How do you bind a surface where greasy side chains sit right beside charged ones? Covering the first sheds water profitably, while burying the second without a partner is costly. That is the problem posed by this site on our target, the molybdopterin synthase sulfur carrier subunit.

Here is the target: MDDLGSDIKAVKIKLLFFGSLAESMGEREIEVVLSKGTTISQLLDRFQLSDIVNNGVKVAINGEIIQNHGEIIADSSEVAFLPPFSGG

And here is our starting antibody Fv: VH: EVQLVQSGAEVKKPGSSVKVSCKASGGTLSNYAISWVRQAPGQGLEWMGVIDFTFIVANYAQKFQGRVTITADESTSTAYMELSSLRSEDTAVYYCARYAVARSVPNREKYWGQGTLVTVSS VL: NFMLTQPHSVSESPGKTVTISCTRSSGSISVNPVQWYQQRPGSAPTTVIYDNSKRASGVPDRFSGSIDSSSNSASLTISGLKTEDEADYYCQSDLLLRGRLVFGGGTKLTVL

Structure prediction before any mutation:
Amino acid sequence: MDDLGSDIKAVKIKLLFFGSLAESMGEREIEVVLSKGTTISQLLDRFQLSDIVNNGVKVAINGEIIQNHGEIIADSSEVAFLPPFSGG
Amino acid sequence: EVQLVQSGAEVKKPGSSVKVSCKASGGTLSNYAISWVRQAPGQGLEWMGVIDFTFIVANYAQKFQGRVTITADESTSTAYMELSSLRSEDTAVYYCARYAVARSVPNREKYWGQGTLVTVSS
Amino acid sequence: NFMLTQPHSVSESPGKTVTISCTRSSGSISVNPVQWYQQRPGSAPTTVIYDNSKRASGVPDRFSGSIDSSSNSASLTISGLKTEDEADYYCQSDLLLRGRLVFGGGTKLTVL
């Protein structure tokens, strides 16, 4: 019945927000559904996260920082947004 | 320029349901979001929920969870909002708004329908 | 979750400049894009500003929007006020992860 329930063309992932990002985004973690084949760049575009990543927030998938944002996000991935360490 | 045309005013009895339509004239629903927002007489704007074709799911405000259903028919470019178990405090003008969400889309201006008055009275 | 707080009303004379504030209660104003809507009595809202500072189609350049991280607020500024600007004005911020729209309480602008 659900448009997603029979469609193998979707993936479900978890987004994680650390530090002050959690407060600003309103979530520490949230599950989202994406079209299969969605890249990290497309995820950032859809949630308007590209500016904060360009300003130093790092993206990690399943615990590993990813530099290639053209990489496709696999089903059941955990995508973490990590603010830069304070150098102070 | 996209126009959103909503269905006409309705008068409903308490306990019944209403289904309001919102047709995108000169445009599509694909790659957009449609939010439903209501405004009780003399009150501010209150978000009810959204259907977002980029995420293929609908989300609802907690206040309306269980009473509201938002759907769409892409072939007719029409979104629908159904509110059940109507009460007198549901008397309001119901608006739809369509907009792009993705950062790469330069015009993310929200376009509003003309509104649909729903009056709930005995 | 956060709230957006606007003054209940503002007034100013034709030809003058008014600024309507919109203060966010928690989290940073800069993370969620801010829109401004104009609503004349009996009419649907129309967008005047989106994405913090971009004017919607057909909106004159005397309308401008900005955000200020130090006060955690957004502002709508209307210069060269005209009597036709008399309306209710709402700020709104997108809570993008859930697709939720957060509205301010609205500000009634009177042009005397």
């Amino acid at each position: 019945m659900d448009d997603l329930g029979s469609d193998i063309k979707a993936v479900k992932i978890k987004l994680l927000f650390f530090g002050s990002l959690a407060e600003s985004m309103g979530e520490r973690e949230i599950e989202v559904v994406l079209s299969k084949g969605t890249t990290i760049s497309q995820l950032l575009d859809r949630f308007q996260l590209s500016d904060i990543v360009n300003n130093g927030v790092k993206v990690a998938i399943n615990g590993e920082i990813i530099q290639n944002h053209g990489e496709i996000i696999a089903d059941s991935s955990e995508v973490a947004f990590l603010p830069p360490f304070s150098g102070g | 320029e996209v126009q959103l045309v909503q269905s006409g005013a309705e008068v409903k009895k308490p306990g019944s349901s209403v289904k309001v339509s919102c047709k995108a004239s000169g445009g599509t629903l694909s790659n957009y979001a449609i939010s439903w927002v209501r405004q009780a007489p003399g009150q501010g704007l209150e978000w009810m929920g959204v259907i977002d074709f980029t995420f293929i799911v609908a989300n609802y405000a907690q206040k309306f969870q269980g009473r509201v259903t938002i759907t769409a028919d892409e072939s007719t470019s029409t979104a629908y909002m159904e509110l059940s178990s109507l009460r007198s405090e549901d008397t309001a003008v119901y608006y739809c708004a369509r907009y792009a969400v993705a950062r790469s889309v330069p015009n993310r201006e929200k376009y509003w329908g003309q509104g649909t008055l729903v009056t709930v009275s005995s | 979750n956060f709230m957006l707080t606007q003054p209940h009303s503002v007034s100013e004379s034709p030809g003058k400049t008014v600024t309507i504030s919109c203060t966010r209660s928690s989290g940073s104003i800069s993370v969620n894009p801010v829109q401004w809507y104009q609503q004349r009595p009996g009419s649907a809202p129309t967008t005047v500003i989106y994405d913090n500072s971009k004017r919607a189609s057909g909106v004159p350049d005397r309308f401008s929007g900005s955000i200020d991280s130090s006060s955690n607020s957004a502002s709508l500024t209307i210069s060269g006020l005209k009597t036709e600007d008399e309306a209710d004005y709402y700020c709104q911020s997108d809570l993008l992860l859930r697709g939720r729209l957060v509205f301010g309480g609205g500000t009634k602008l009177t042009v005397l």

Every interface here is generated by a model, and every effect on binding is predicted from it, not measured. H: and L: mark the antibody's heavy and light chains, each numbered sequentially; unprefixed residues are the target's. Each variant is built on, and compared with, the best design so far, the template.

At the outset, CDR-H3 meets D45, Q48 and D51, CDR-H2 leans on R46 and F47, and CDR-L3 reaches F17, M25, E27 and I30.

## Lysine in CDR-L3

We begin with L:L97K, which the calculation strongly disfavors. The leucine nestles among F17, M25, E27, I30 and F47; with lysine, the model finds no reliable pose. Despite the nearby glutamate, this patch is probably too oily for a charge.

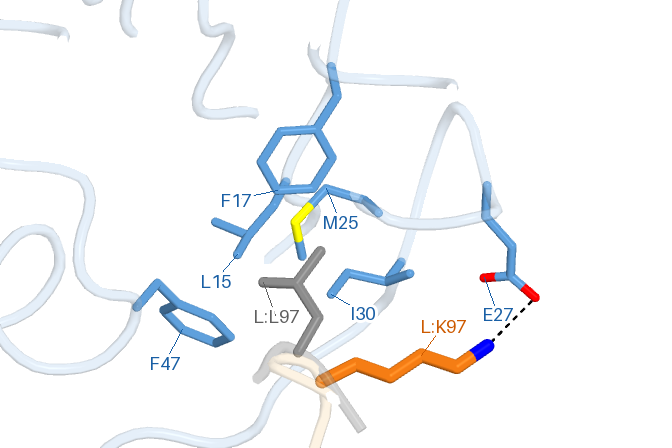
L:L97K, old side chain gray and new orange, with target F17, M25, I30 and F47 in blue. Each close-up shows one of several predicted models, with close polar atoms joined by dashes; the text follows the consensus of the predictions, so the two can differ.

## Two light-chain loops

L:G27Y + L:L95P is far inferior by the score. The glycine has no lasting target contact and the leucine only grazes M25, yet the variant cannot be placed with confidence. Removing glycine and adding proline both restrict a backbone, so loop shape may be responsible.

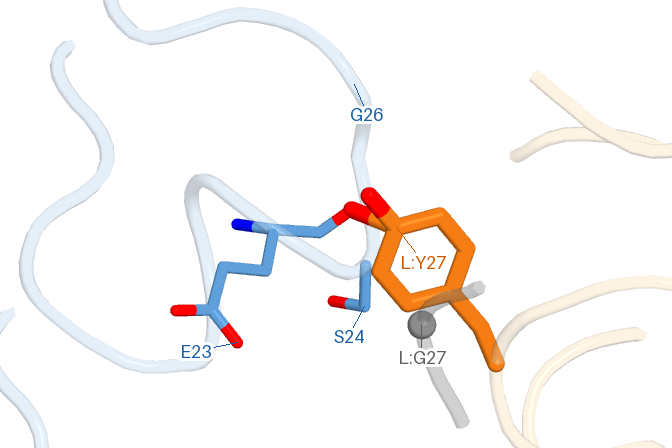
L:G27Y near target E23, S24 and G26.

## Lysine in CDR-H3

H:A102K is more likely to bind, by the model, and becomes the template. Alanine rests on D45, whereas lysine lies against R46, with no salt bridge. Elsewhere, L:S26 gains contact with E23 and L:L95 with M25, so the benefit may lie in how the whole antibody sits.

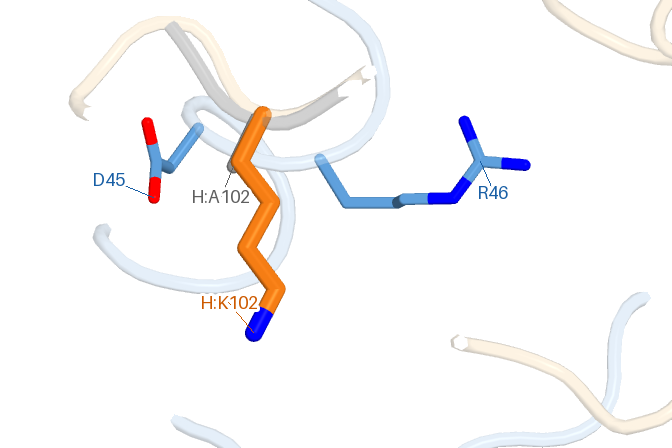
H:A102K beside target D45 and R46.

## Serine out, serine in

The calculation heavily disfavors H:S104I + L:N32S. In the template, H:S104 hydrogen-bonds to D45 through both backbone and side chain, while L:N32 just brushes S24 and M25. The variant has no dependable pose. Losing the hydroxyl beside D45 is a plausible cause, though the mutations are not separated.

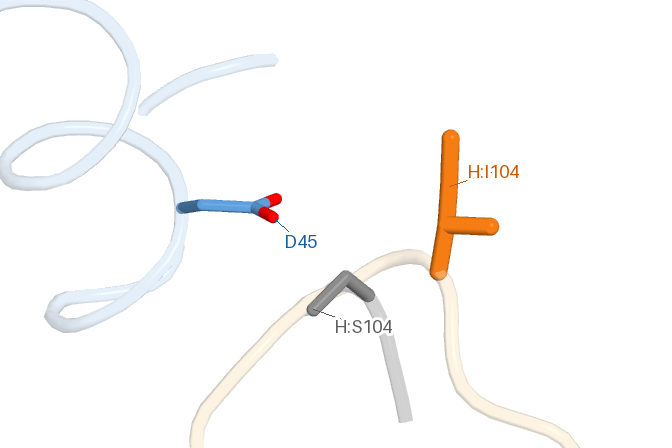
H:S104I next to target D45.

## Two basic residues

Next, H:K102Q + L:R98I proves much less likely to bind, by the model, which cannot place it reliably. The template's lysine touches R46, and its arginine forms a salt bridge with E27 while lying against I30. Isoleucine might suit I30, but cannot answer the glutamate's charge.

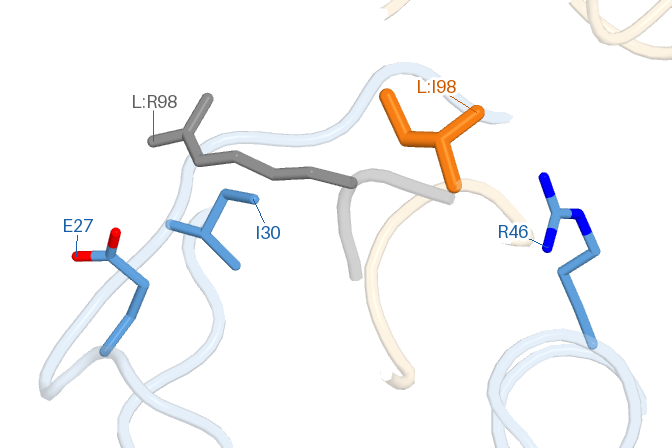
L:R98I with target E27, I30 and R46.

## Charges on the light chain

By the score, L:S26R + L:L96D is far inferior. The serine sits against E23 and the leucine against Q48; after mutation, no convincing pose emerges. Either new charge could be costly to pull out of water.

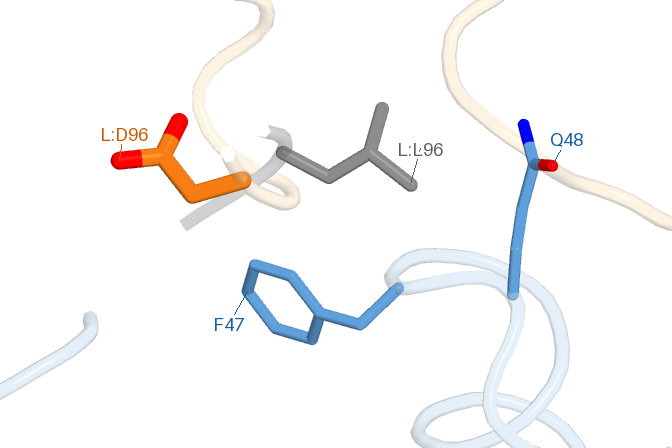
L:L96D near target F47 and Q48, with the variant laid onto the earlier design's pose.

## CDR-H2 and CDR-L3

H:I56V + L:G99N is favored by the calculation, and both mutations are carried forward. Neither the template's isoleucine nor the valine holds a steady contact, but asparagine gives R46 a hydrogen bond that glycine does not. CDR-L1 also resettles: L:S28 pairs backbones with S24 and L:V31 reaches M25, while L:R24 and L:S26 lose contacts. The bond to R46 is an attractive explanation, but no variant isolates it.

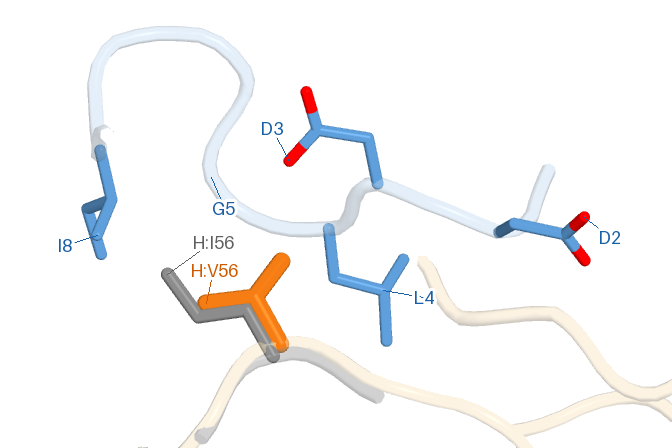
H:I56V near target D3, L4 and G5, with the old binder laid onto the new pose.

## Two larger side chains

H:V56F + H:K102R is inferior by the score. H:F56 stays unengaged, while the arginine adds R46 contact and a salt bridge with D45, where the template's lysine now rests. But the pose shifts and, despite other new contacts, H:F55 leaves F47 and L:S28 leaves S24. Those losses may outweigh the extra ion pair.

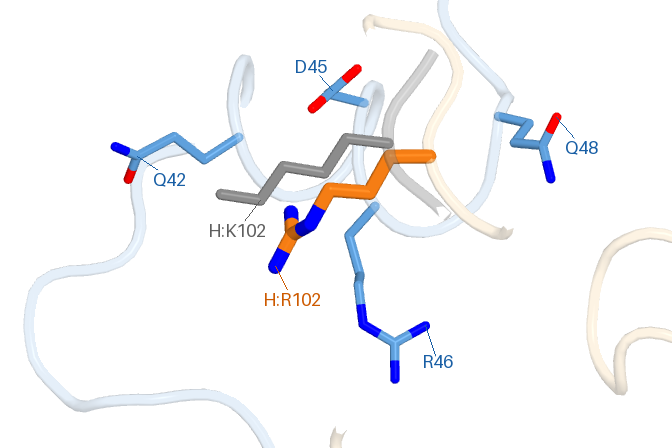
H:K102R among target Q42, D45, R46 and Q48.

## Both third loops

The model rates H:S104H + L:L97V far less likely to bind and offers no trustworthy pose. Histidine replaces the serine bonded to D45, and valine shortens the side chain reaching F17, M25 and F47. Either could be enough to spoil the fit.

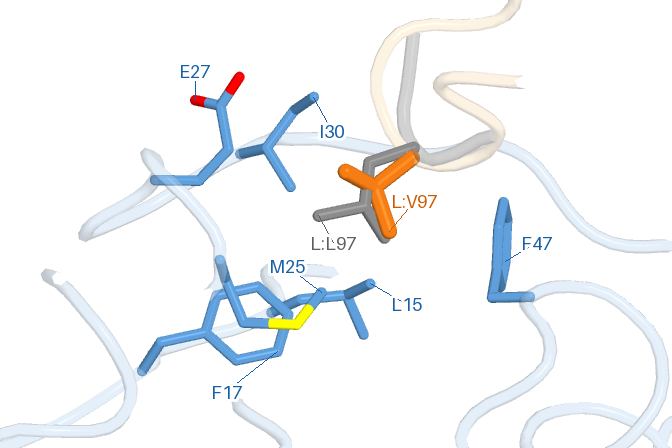
L:L97V facing target F17, M25, I30 and F47.

## A ring in CDR-H1

With H:L29F, the score is essentially unchanged, and we keep the template. Neither residue makes sustained contact with the target, consistent with a position outside the interface.

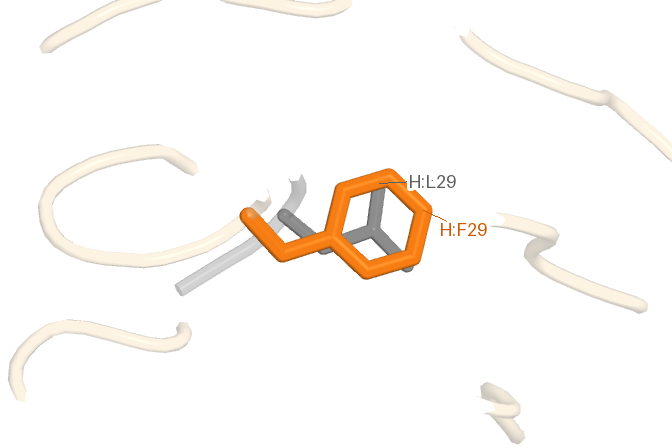
H:L29F, with no target residue close enough to draw.

## Alanine and asparagine

H:V57A + L:L95N is superior by the score and becomes our template. The valine only skims V33, and alanine has no regular partner. By now L:L95 has none either, nor does its replacement. The contacts do not explain this gain.

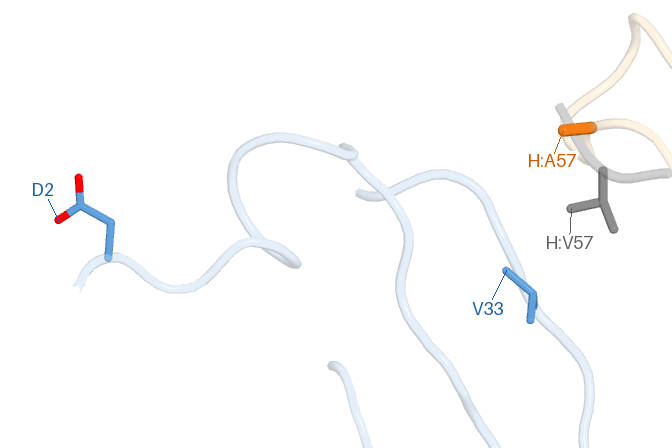
H:V57A near target D2 and V33.

## Arginine in CDR-L3

L:L97R is strongly disfavored by the calculation. Arginine bonds to the F47 backbone and touches F47 and L49, but abandons F17, M25, E27 and I30, while H:V101 and H:R103 lose Q48. Together with the lysine result, this suggests that a charged side chain cannot replace leucine's hydrophobic fit.

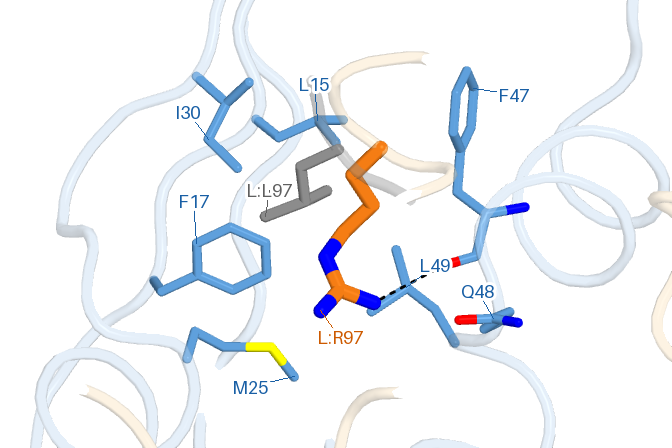
L:L97R with target F17, M25, F47 and L49.

## Proline and tyrosine

L:G27P + L:R98Y comes out far inferior by the score. Proline presses on S24, M25 and G26, where glycine makes only glancing contacts. Tyrosine keeps I30 but trades the E27 salt bridge for a hydrogen bond. Lost charge pairing or a strained loop could outweigh the added packing.

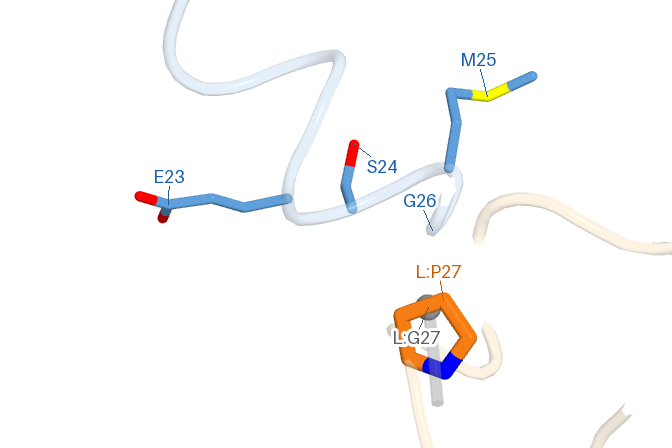
L:G27P against target E23, S24, M25 and G26.

## Tyrosine and histidine

H:R103Y + L:S28H is less likely to bind, by the model. Histidine preserves the S24 contacts, and tyrosine keeps Q48 and the backbone bonds to D45, but the D51 salt bridge disappears. H:V101 and H:K102 also lose contacts, although H:F55 gains some. The missing charge is a reasonable suspect.

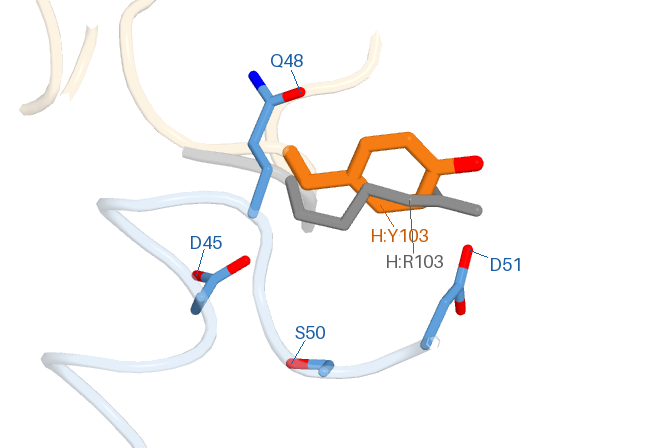
H:R103Y beside target D45, Q48 and D51.

## Histidine and serine

The calculation disfavors H:R103H + L:P33S. Again the D45 and Q48 contacts of the heavy-chain residue survive and the D51 salt bridge goes; serine gives up only proline's faint touch on Q48. The repetition supports a role for that ion pair, though each variant carries a second mutation.

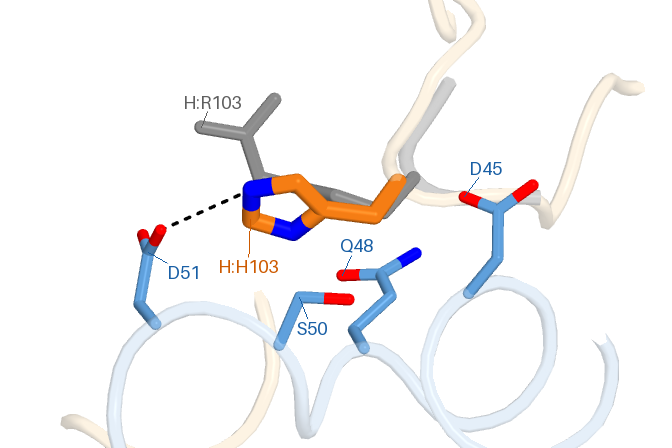
H:R103H with target D45, Q48 and D51.

## Glutamine and leucine

By the score, H:T54Q + L:G27L is inferior. Threonine's slight contact with R46 gives way to a backbone pairing with S35, and leucine settles on G26. Meanwhile, L:S28 loses S24 and L:L96 loses F47. The new contacts seem not to repay that disturbance.

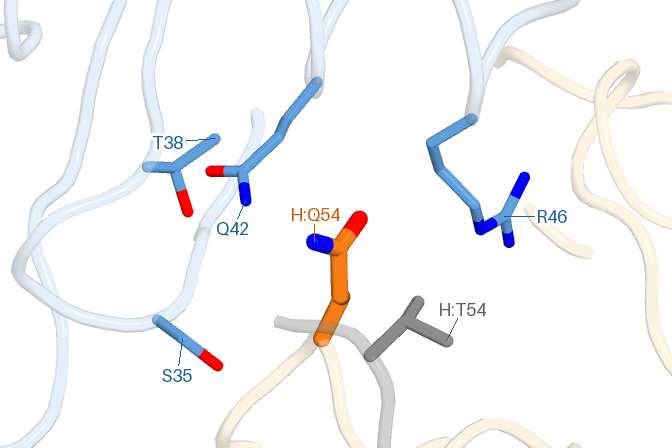
H:T54Q near target S35, Q42 and R46, with the old binder laid onto the new pose.

## Two aliphatic side chains

H:F55V + L:P33L is disfavored by the calculation. Phenylalanine spans L34, R46 and F47, and its backbone bonds to S35; valine retains only L34. Leucine meets Q48 more fully than proline does, but apparently cannot make up for the ring.

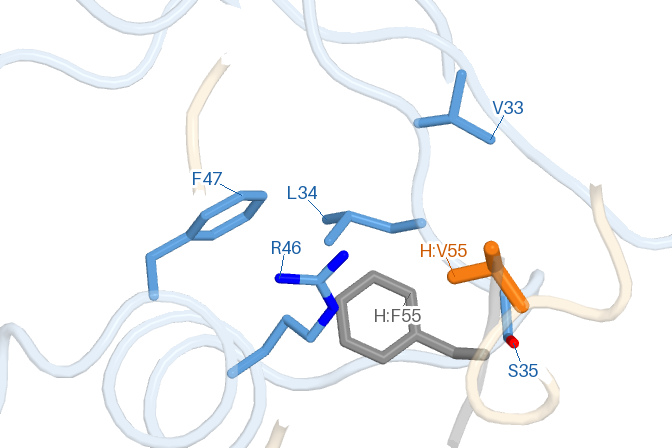
H:F55V facing target L34, S35, R46 and F47.

## What the target wants

Our best design carries H:I56V + H:V57A + H:A102K + L:L95N + L:G99N. It is far superior to the start by the score, with a confidently predicted interface.

Here is its sequence: VH: EVQLVQSGAEVKKPGSSVKVSCKASGGTLSNYAISWVRQAPGQGLEWMGVIDFTFVAANYAQKFQGRVTITADESTSTAYMELSSLRSEDTAVYYCARYAVKRSVPNREKYWGQGTLVTVSS VL: NFMLTQPHSVSESPGKTVTISCTRSSGSISVNPVQWYQQRPGSAPTTVIYDNSKRASGVPDRFSGSIDSSSNSASLTISGLKTEDEADYYCQSDNLLRNRLVFGGGTKLTVL

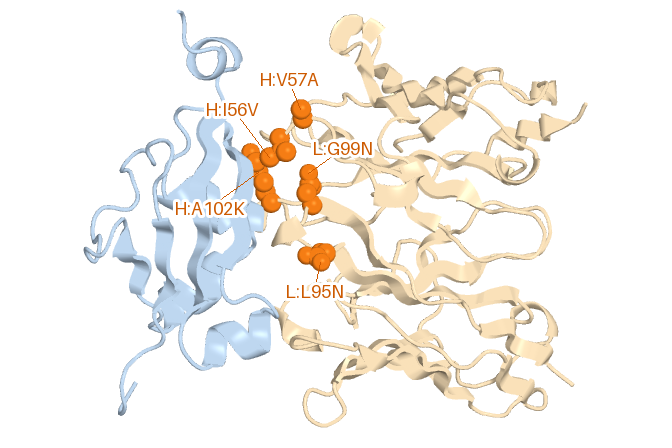
The final complex, target pale blue and binder pale orange, with side chains that differ from the start as orange spheres.

The predictions favor a hydrophobic center with matched polar partners around it. The clearest preference is for leucine at L:97, against F17, M25, I30 and F47. Lysine is also favored over alanine at H:102, for less obvious reasons.

The other lessons come from paired mutations and are more tentative. The model prefers arginines at L:98 and H:103 for E27 and D51, a small hydroxyl at H:104 for D45, and asparagine at L:99 for R46, which also pairs with H:D52. It favors an aromatic ring at H:55 and leucine at L:96, both touching F47.

The predictions argue against putting charge in the hydrophobic center, removing those arginines, or replacing the glycine at L:27. And whenever a mutation offers a new contact, check what the rest of the interface gives up for it.